Nanobody substitutions against a DUF424 family protein

The target was a DUF424 family protein from the DPANN group: MLIVKEHIFEQTKTILAIVDEELLGKKIVEGNKILDLKSQFYKGKKMNELAILDKIRFSAQINAVGKKTISLLRKNKFIETTKTIGSVPYAQIILIRD

The starting nanobody, numbered sequentially along its chain, was: QVQLQESGGGLVQAGGSLRLSCAASGSIRRIDVLDWDRQAPGKQRELVATIDNEEDALYADSVKGRFTISRDNAKNTVYLQMNSLKPEDTAVYYCNAYRRLPSGRTRFYWGQGTQVTVSS

In silico complex, binder last:
């Protein structure tokens, strides 16, 4: 259902790329805006909702694409507003650690 | 500063029940999502249950039907009712929380843990 790729930066910081499965491999274009989901950045593994929430807890940032992905994140209070390209919502979320 | 304090852990016979509590202290008055995770000796930590501020809950398959998460918004306290306990439930249980800040960022808070031991 959702595809998740974990990227490690600066030794231990993690960015999660999360995308709806049906969008993987597509290129979304609207005017001058391009969202290239053919990138290896999004090529991850299928993951269920609780597993995704578990990984978010140790991540510094989320790059999220798609209606299903955004719905999960909004339901769990990680975002309220999103941007779109065409009909595809997306967001970048910065997480703070105490 | 926000601190989370767990209580209610202990030793219990298989088949028994325990209720864990987690209270927030410090300056935070609202917690958007609370969860419980656990870590058994020699195993990876796992998320057990989560509850949001609309009281929607999610559970790990291993605890569905046996554990219930709840929250008391007036007290900023979350509970984990654990029934039909099994030896494999033996772990340190951690309470965690996160809050969406006015800036739009998300801040996480971590508990210190409480030991639950289930004897056969």
């Amino acid at each position: 259902m959702l595809i998740v790729k974990e990227h490690i930066f600066e030794q231990t910081k993690t960015i999660l790329a999360i995308v709806d499965e049906e969008l993987l491999g597509k290129k979304i274009v609207e005017g001058n805006k391009i969202l290239d989901l053919k990138s290896q950045f999004y090529k991850g593994k299928k993951m269920n909702e609780l597993a995704i929430l578990d990984k978010i807890r140790f991540s510094a940032q989320i790059n999220a694409v798609g209606k299903k992905t955004i719905s999960l994140l909004r339901k769990n209070k990680f975002i309220e507003t999103t941007k779109t390209i065409g009909s595809v919502p997306y967001a970048q979320i910065i997480l703070i650690r105490d | 500063q926000v601190q989370l304090q767990e209580s209610g852990g202990g030793l219990v016979q298989a088949g028994g029940s325990l209720r864990l509590s987690c209270a927030a202290s410090g300056s935070i008055r609202r917690i958007d999502v609370l969860d419980w995770d656990r870590q058994a000796p020699g195993k990876q930590r796992e998320l057990v249950a989560t509850i949001d501020n609309e009281e929607d809950a999610l559970y790990a398959d291993s605890v569905k039907g046996r554990f219930t998460i709840s929250r008391d918004n007036a007290k900023n306290t979350v509970y984990l009712q654990m029934n039909s306990l099994k030896p494999e439930d033996t772990a340190v249980y951690y309470c965690n929380a996160y809050r969406r800040l006015p800036s739009g960022r998300t801040r996480f808070y971590w508990g210190q843990g409480t030991q639950v031991t289930v004897s056969s």

All structures and binding effects here came from computation, not from measurement.

With the starting nanobody as the template, D32S/F108L lowered predicted affinity sharply. Binder Asp32 in CDR1 had rested against target Lys77. Phe108 in CDR3 had packed on target Arg57, Phe78, Leu95 and Arg97, with a backbone hydrogen bond to Ile96. The mutant could not be placed reliably on the target. Leucine may have been too small to replace the ring, but the two substitutions could not be separated.

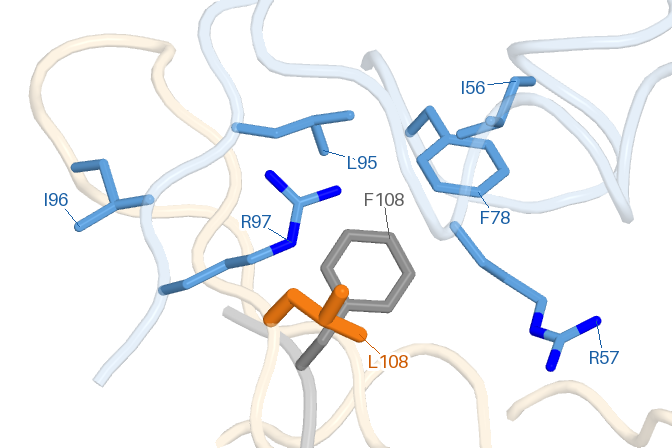
F108L is shown with target Arg57, Phe78, Leu95 and Ile96, with the old side chain gray, the new one orange and target residues blue. Dashes in these pictures mark polar contacts in a single prediction; the discussion ignores those that don't recur across predictions.

D52T raised predicted affinity and became the template. In CDR2, aspartate had grazed target Lys75 and Lys77, and threonine grazed Lys75 and Asn76. Binder Asn53 gained a hydrogen bond to target Lys77, while binder Leu58 and Phe108 lost contact with target Glu49 and Phe78, respectively. The benefit may have come indirectly, through the position of the loop.

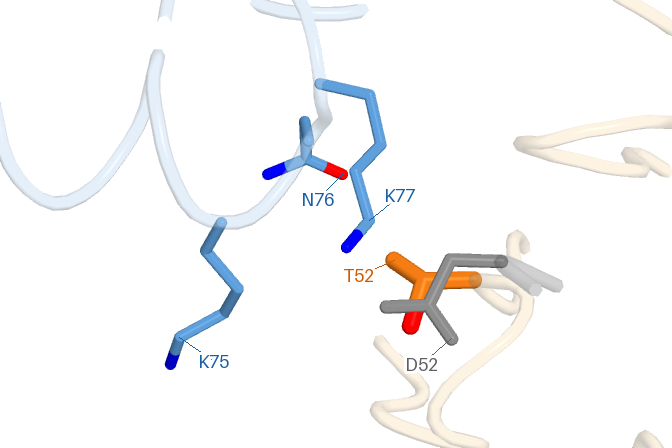
D52T is shown with target Lys75, Asn76 and Lys77.

D35E/T52F brought a large fall in predicted affinity. Binder Asp35 in CDR1 had been only marginally in contact with target Arg57, as had Thr52 with target Lys75 and Asn76. Both replacements were larger and might have crowded the interface, but the mutant gave no dependable complex in which to check this.

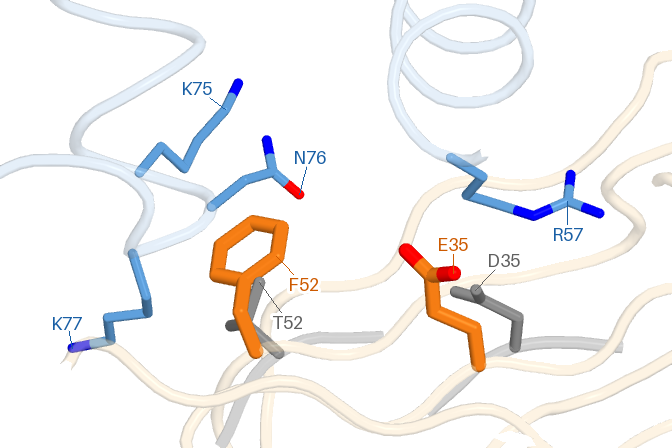
T52F and D35E are shown with target Arg57, Lys75, Asn76 and Lys77.

Predicted affinity fell with V33I/R105K. In the template, Val33 in CDR1 packed on target Asn76, and Arg105 in CDR3 on target Ile96. Although both substitutions were conservative, the binding geometry became uncertain, leaving no contacts to explain the loss.

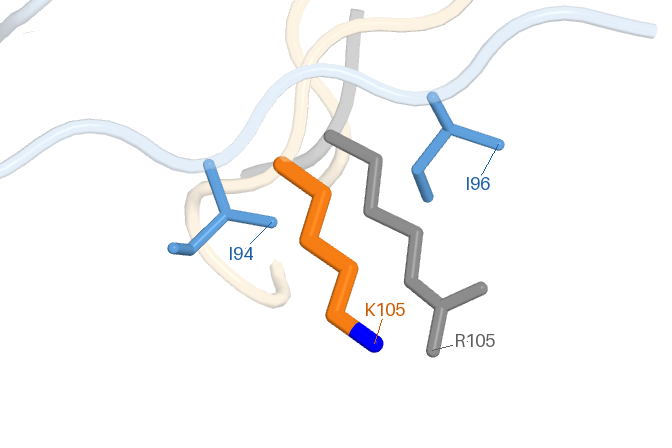
R105K is shown with target Ile94 and Ile96.

Y98H increased predicted affinity and was carried forward. Like tyrosine, histidine at this CDR3 position hydrogen-bonded to the backbone of target Asn76 and packed on Phe78. Binder Phe108 also regained its contact with target Phe78. The smaller ring may have kept the polar interaction while leaving more room for its neighbours.

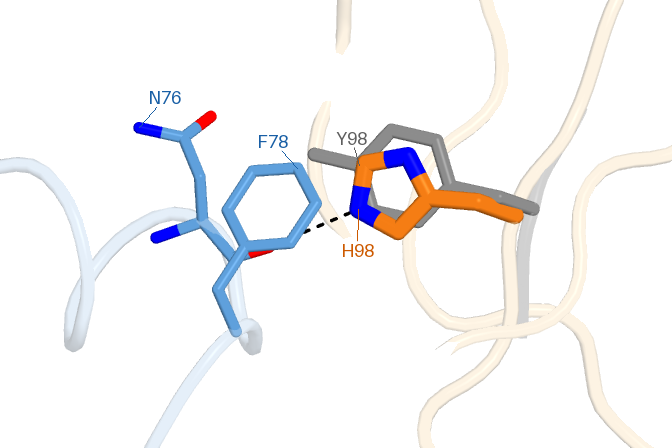
Y98H is shown with target Asn76 and Phe78.

With N53D/T106V, predicted affinity rose, and this mutant became the template. Binder Asn53 in CDR2 had only brushed target Lys77, whereas aspartate formed a salt bridge with it. In CDR3, Val106 kept threonine's packing on target Phe78 and Leu95 and its backbone hydrogen bond to Ile96, and added another to Ile94. Binder Arg105 also reached target Ile94. Valine resembles threonine without the hydroxyl, which plausibly suited this hydrophobic strand, though either substitution could have supplied the gain.

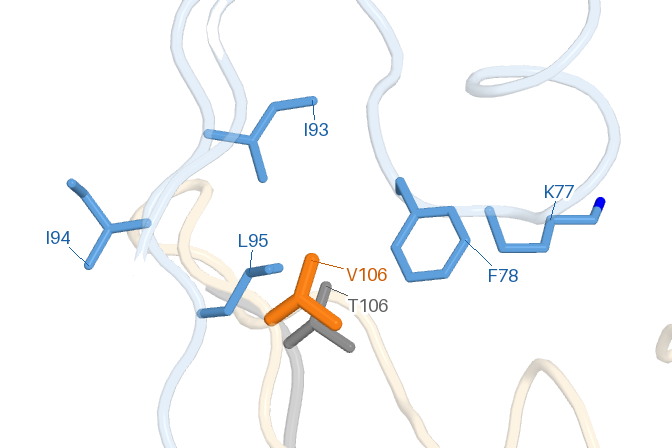
T106V is shown with target Phe78, Ile93, Ile94 and Leu95.

D32S/L58F reduced predicted affinity. Binder Ser32 touched target Lys77 as aspartate had, but without a complementary charge. In CDR2, Leu58 had skimmed the helical target residues Glu49, Leu50 and Leu53, while phenylalanine lay against Lys75 instead. Binder Glu54 added packing on target Lys77, and binder Phe108 lost target Ile56. The lost charge or the bulkier ring could have been responsible.

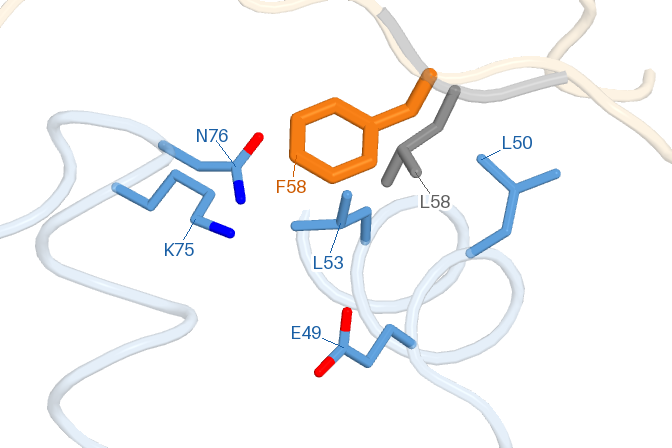
L58F is shown with target Glu49, Leu50, Leu53 and Lys75.

V33A left predicted affinity about the same, and the template was kept. Binder Val33 had packed on target Asn76 and Lys77, while alanine scarcely reached Asn76. Binder Thr52 picked up both target residues and Asp53 packed on Lys77, so CDR2 seemed to compensate for the smaller side chain.

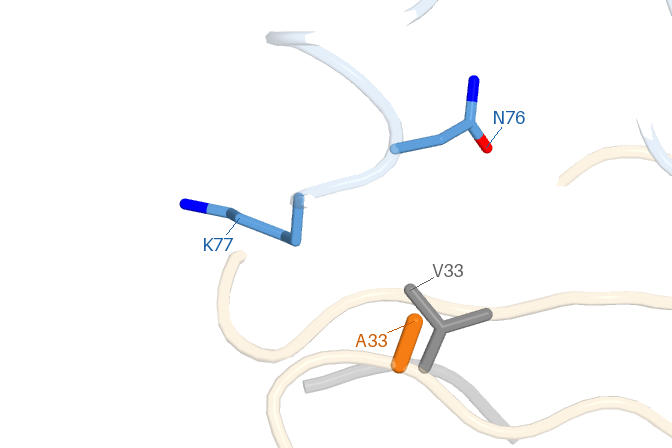
V33A is shown with target Asn76 and Lys77.

Predicted affinity dropped with R100F. Arg100 in CDR3 had packed on the target loop at Ile79 and Glu80 and formed a salt bridge with Glu80. Phenylalanine covered both residues and Phe78, but could not pair with the charge. Binder Asp35 gained a salt bridge to target Arg57, while the bridge from binder Glu54 to target Lys77 disappeared, as did the contacts of binder Arg105 and Val106 with target Ile94. Extra hydrophobic packing apparently did not repay these losses.

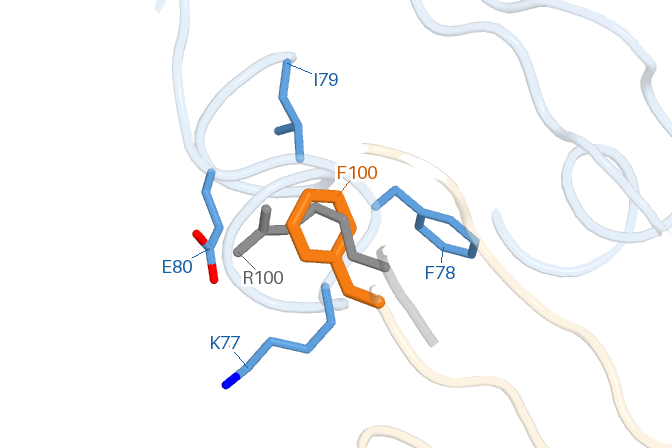
R100F is shown with target Phe78, Ile79 and Glu80.

G104S/V106Y also lowered predicted affinity. In CDR3, Gly104 had grazed target Ile93, and serine grazed Ile94 and Ile96. Tyr106 kept valine's packing, added target Ile93 and hydrogen-bonded to the backbone of Phe78, but its own backbone now paired with Ile96 and Asp98 instead of Ile94 and Ile96. Contacts formed elsewhere, including a salt bridge from binder Asp35 to target Arg57, but binder Val33 and Glu54 lost their interactions with target Lys77. The large ring may have displaced CDR3 along the strand, although serine's part was not isolated.

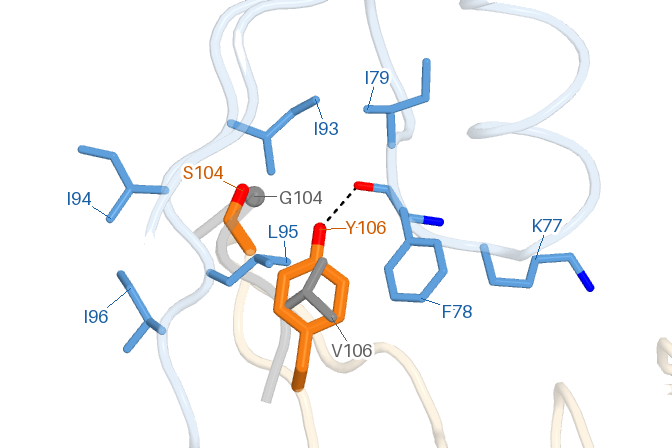
V106Y and G104S are shown with target Phe78, Ile93, Ile94, Leu95 and Ile96.

For Y59V/R107G, predicted affinity fell. Position 59 in CDR2 made only glancing contact with target Leu50 before and after. Arg107 in CDR3 had packed on target Ile96 and formed a salt bridge with Asp98, whereas glycine kept just a trace of the Ile96 contact. Binder Phe108 also lost target Ile56, though binder Glu54 and Arg100 gained packing on target Lys77. Losing the salt bridge and loosening the backbone with glycine seemed the likelier causes.

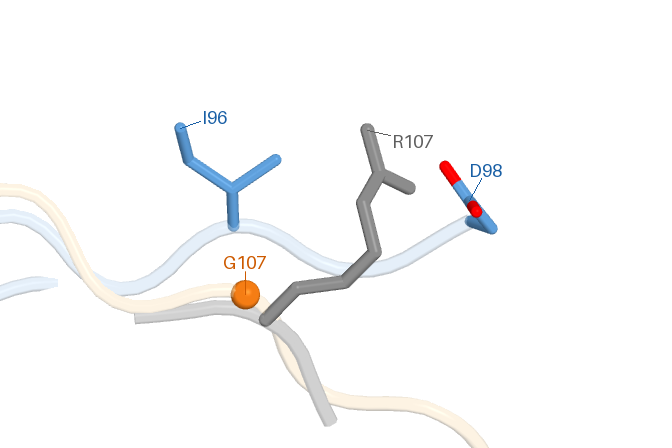
R107G is shown with target Ile96 and Asp98.

D53E weakened predicted affinity. Binder Asp53 had formed a salt bridge with target Lys77, but glutamate made no lasting contact with the target. The charge was the same, so the extra methylene probably put the carboxylate in the wrong place.

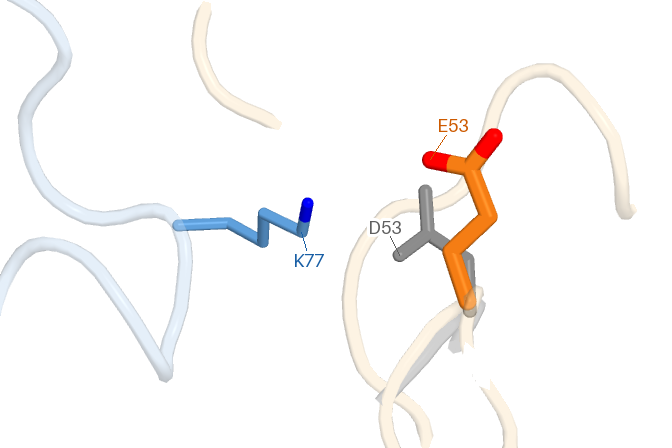
D53E is shown with target Lys77.

L58E made little difference to predicted affinity and was not kept. Binder Leu58 had lightly touched target Glu49, Leu50 and Leu53, and glutamate instead formed a salt bridge with Lys75. An ion pair at the edge of an interface may barely repay the cost of shedding water.

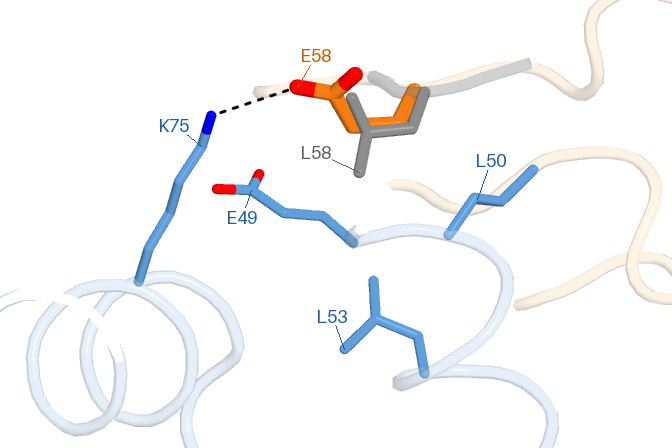
L58E is shown with target Glu49, Leu50, Leu53 and Lys75.

Predicted affinity rose with E54D/G104L, which became the template. Binder Asp54 in CDR2 retained glutamate's salt bridge to target Lys77 on a shorter side chain. Where Gly104 had hardly touched target Ile93, leucine packed on Ile79 and made a backbone hydrogen bond to Ile94. Binder Thr52 and Arg100 drew close to target Lys77, the latter bringing like charges together. Binder Leu58 gained target Glu49, and Arg105 lost target Ile94. Leucine's hydrophobic contact and added strand pairing offered a plausible explanation, though Asp54 may have contributed.

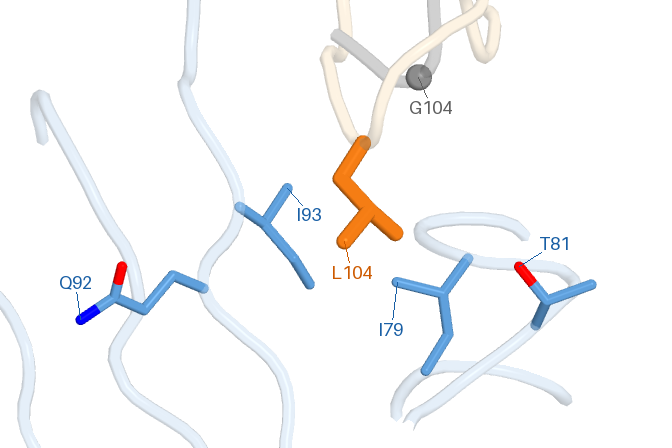
G104L is shown with target Ile79, Thr81, Gln92 and Ile93.

D32W/R100D cut predicted affinity steeply. Binder Trp32 still lay against target Lys77, but without aspartate's charge. Binder Arg100 had packed along target Lys77 through Glu80 and formed a salt bridge with Glu80. Aspartate lost all of this and placed a negative charge beside that glutamate, and binder Thr52 lost target Lys77. Turning attraction into repulsion probably did much of the damage, with tryptophan's share unknown.

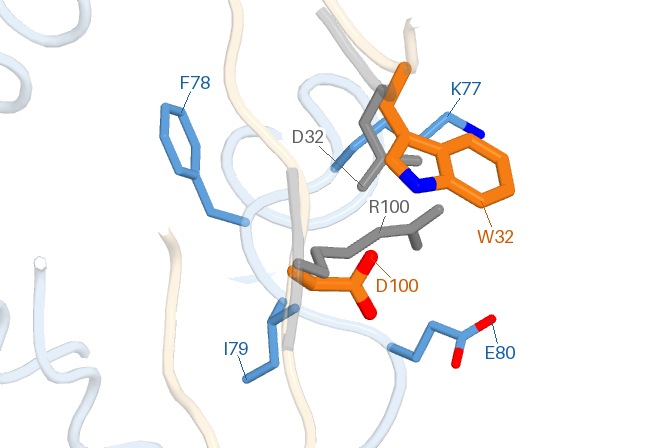
R100D and D32W are shown with target Lys77, Phe78, Ile79 and Glu80.

T52K/F108H decreased predicted affinity. Binder Thr52 had packed on target Lys77. Lysine spread over Lys75, Asn76 and Lys77, adding positive charge to an already basic patch, and binder Asp54 lost its salt bridge there. His108 kept phenylalanine's contacts with target Leu95 and Ile96 and added a backbone bond to Asp98, but no longer packed on Arg57 or Phe78. Either the added charge or the smaller, more polar ring could have accounted for the decline.

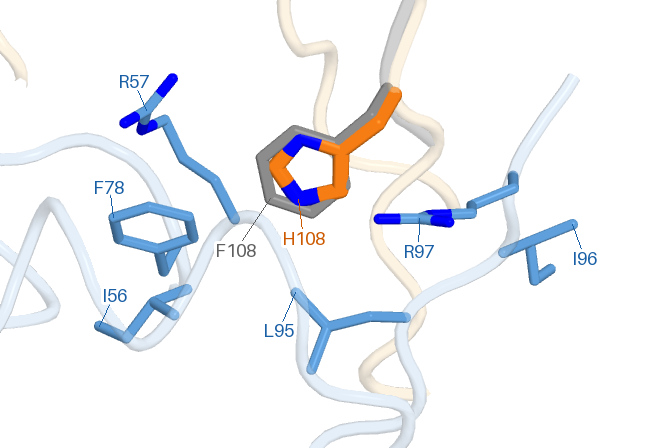
F108H is shown with target Arg57, Phe78, Leu95 and Ile96.

With A57T/L104G, predicted affinity went down. Neither alanine nor threonine at position 57 in CDR2 held a contact with the target. Restoring Gly104 removed the packing on target Ile79 and the backbone bond to Ile94, leaving a faint contact with Ile93. Binder Thr52 and Arg100 also moved off target Lys77, while a few packing contacts formed elsewhere. This supported a role for Leu104, although an indirect effect of Thr57 remained possible.

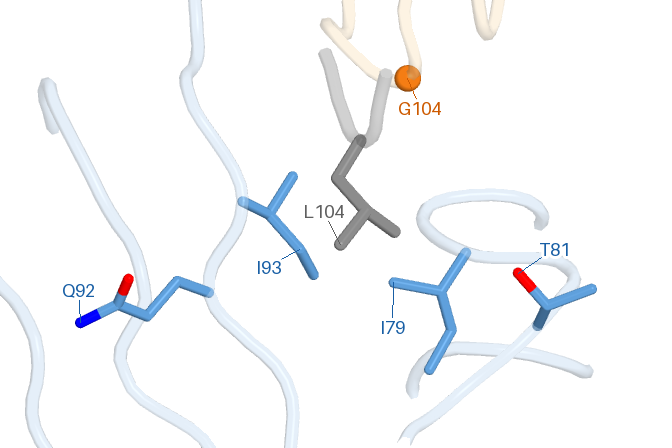
L104G is shown with target Ile79, Thr81, Gln92 and Ile93.

R100Q/F108Y led to a fall in predicted affinity. Binder Gln100 removed the like-charge approach to target Lys77 and hydrogen-bonded to its backbone, but gave up arginine's salt bridge and packing with Glu80. Binder Tyr108 retained target Arg57, Phe78 and the backbone bond to Ile96, exchanging Leu95 for Ile56. As in the other mutants at position 100, losing the Glu80 bridge was a likely cause, though the added hydroxyl at 108 may also have mattered.

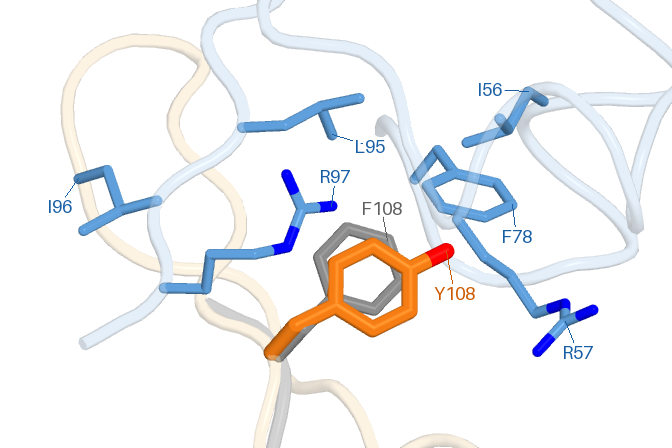
F108Y is shown with target Ile56, Arg57, Phe78, Leu95 and Ile96.

R105D produced a large drop in predicted affinity. Binder Arg105 had packed on target Ile96, and aspartate touched both Ile94 and Ile96, so the contacts alone did not explain the result. A short carboxylate may have been costly to hold against this hydrophobic strand, where arginine could offer a long aliphatic stem and keep its charge in water.

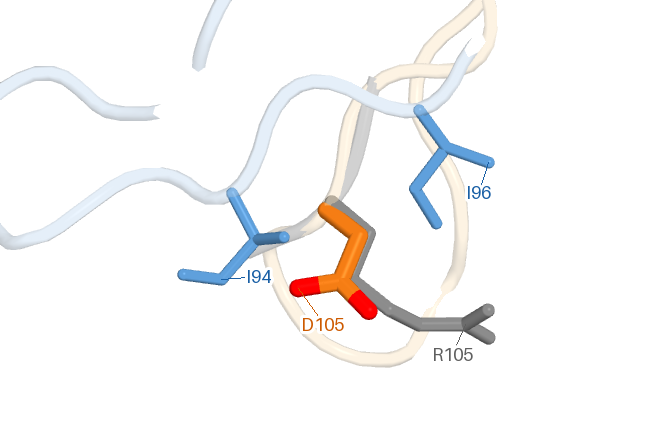
R105D is shown with target Ile94 and Ile96.

The best design overall carried D52T/N53D/E54D/Y98H/G104L/T106V. Its predicted affinity was far higher than that of the starting nanobody, and its interface was modelled with confidence. Its sequence was: QVQLQESGGGLVQAGGSLRLSCAASGSIRRIDVLDWDRQAPGKQRELVATITDDEDALYADSVKGRFTISRDNAKNTVYLQMNSLKPEDTAVYYCNAHRRLPSLRVRFYWGQGTQVTVSS

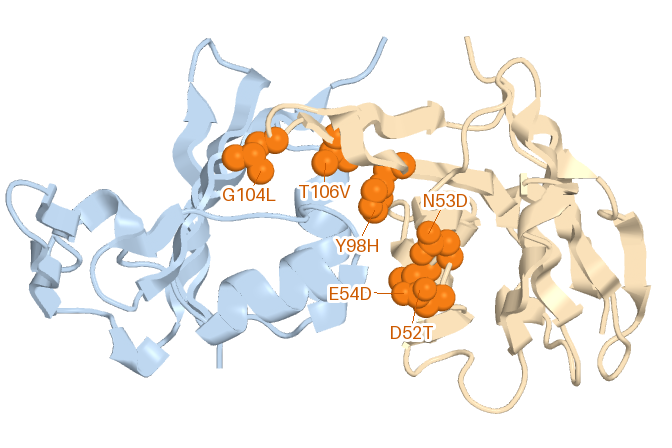
The whole final complex is shown with the target pale blue, the binder pale orange and the side chains that differ from the start as orange spheres.

The predictions favored a CDR3 that paired with the target strand at Ile94 and Ile96 and covered Ile79, Phe78 and Leu95 with hydrophobic side chains. Binder Leu104, Val106 and Phe108 filled these roles, although the evidence for each came from paired substitutions. Single substitutions supported histidine over tyrosine at binder position 98, beside target Asn76 and Phe78, and arginine at 100, opposite target Glu80. They also supported threonine at 52 and a short acid at 53, which joined binder Asp54 in pairing with target Lys77. In the framework, which was never varied, Asp37 formed a salt bridge with target Arg57, while Leu47 and Trp110 packed on the surrounding helix.

The predictions argued against an acid at binder position 105, against removing the positive charge at 100 and against lengthening Asp53. Less directly, they disfavored large residues at 52 and 106, and replacing Asp32, Arg107 or Phe108. Alanine at 33 and glutamate at 58 were tolerated without benefit. Additional contacts did not by themselves raise predicted affinity, and appeared to help only when the strand pairing and the salt bridges to target Lys77 and Glu80 stayed in place.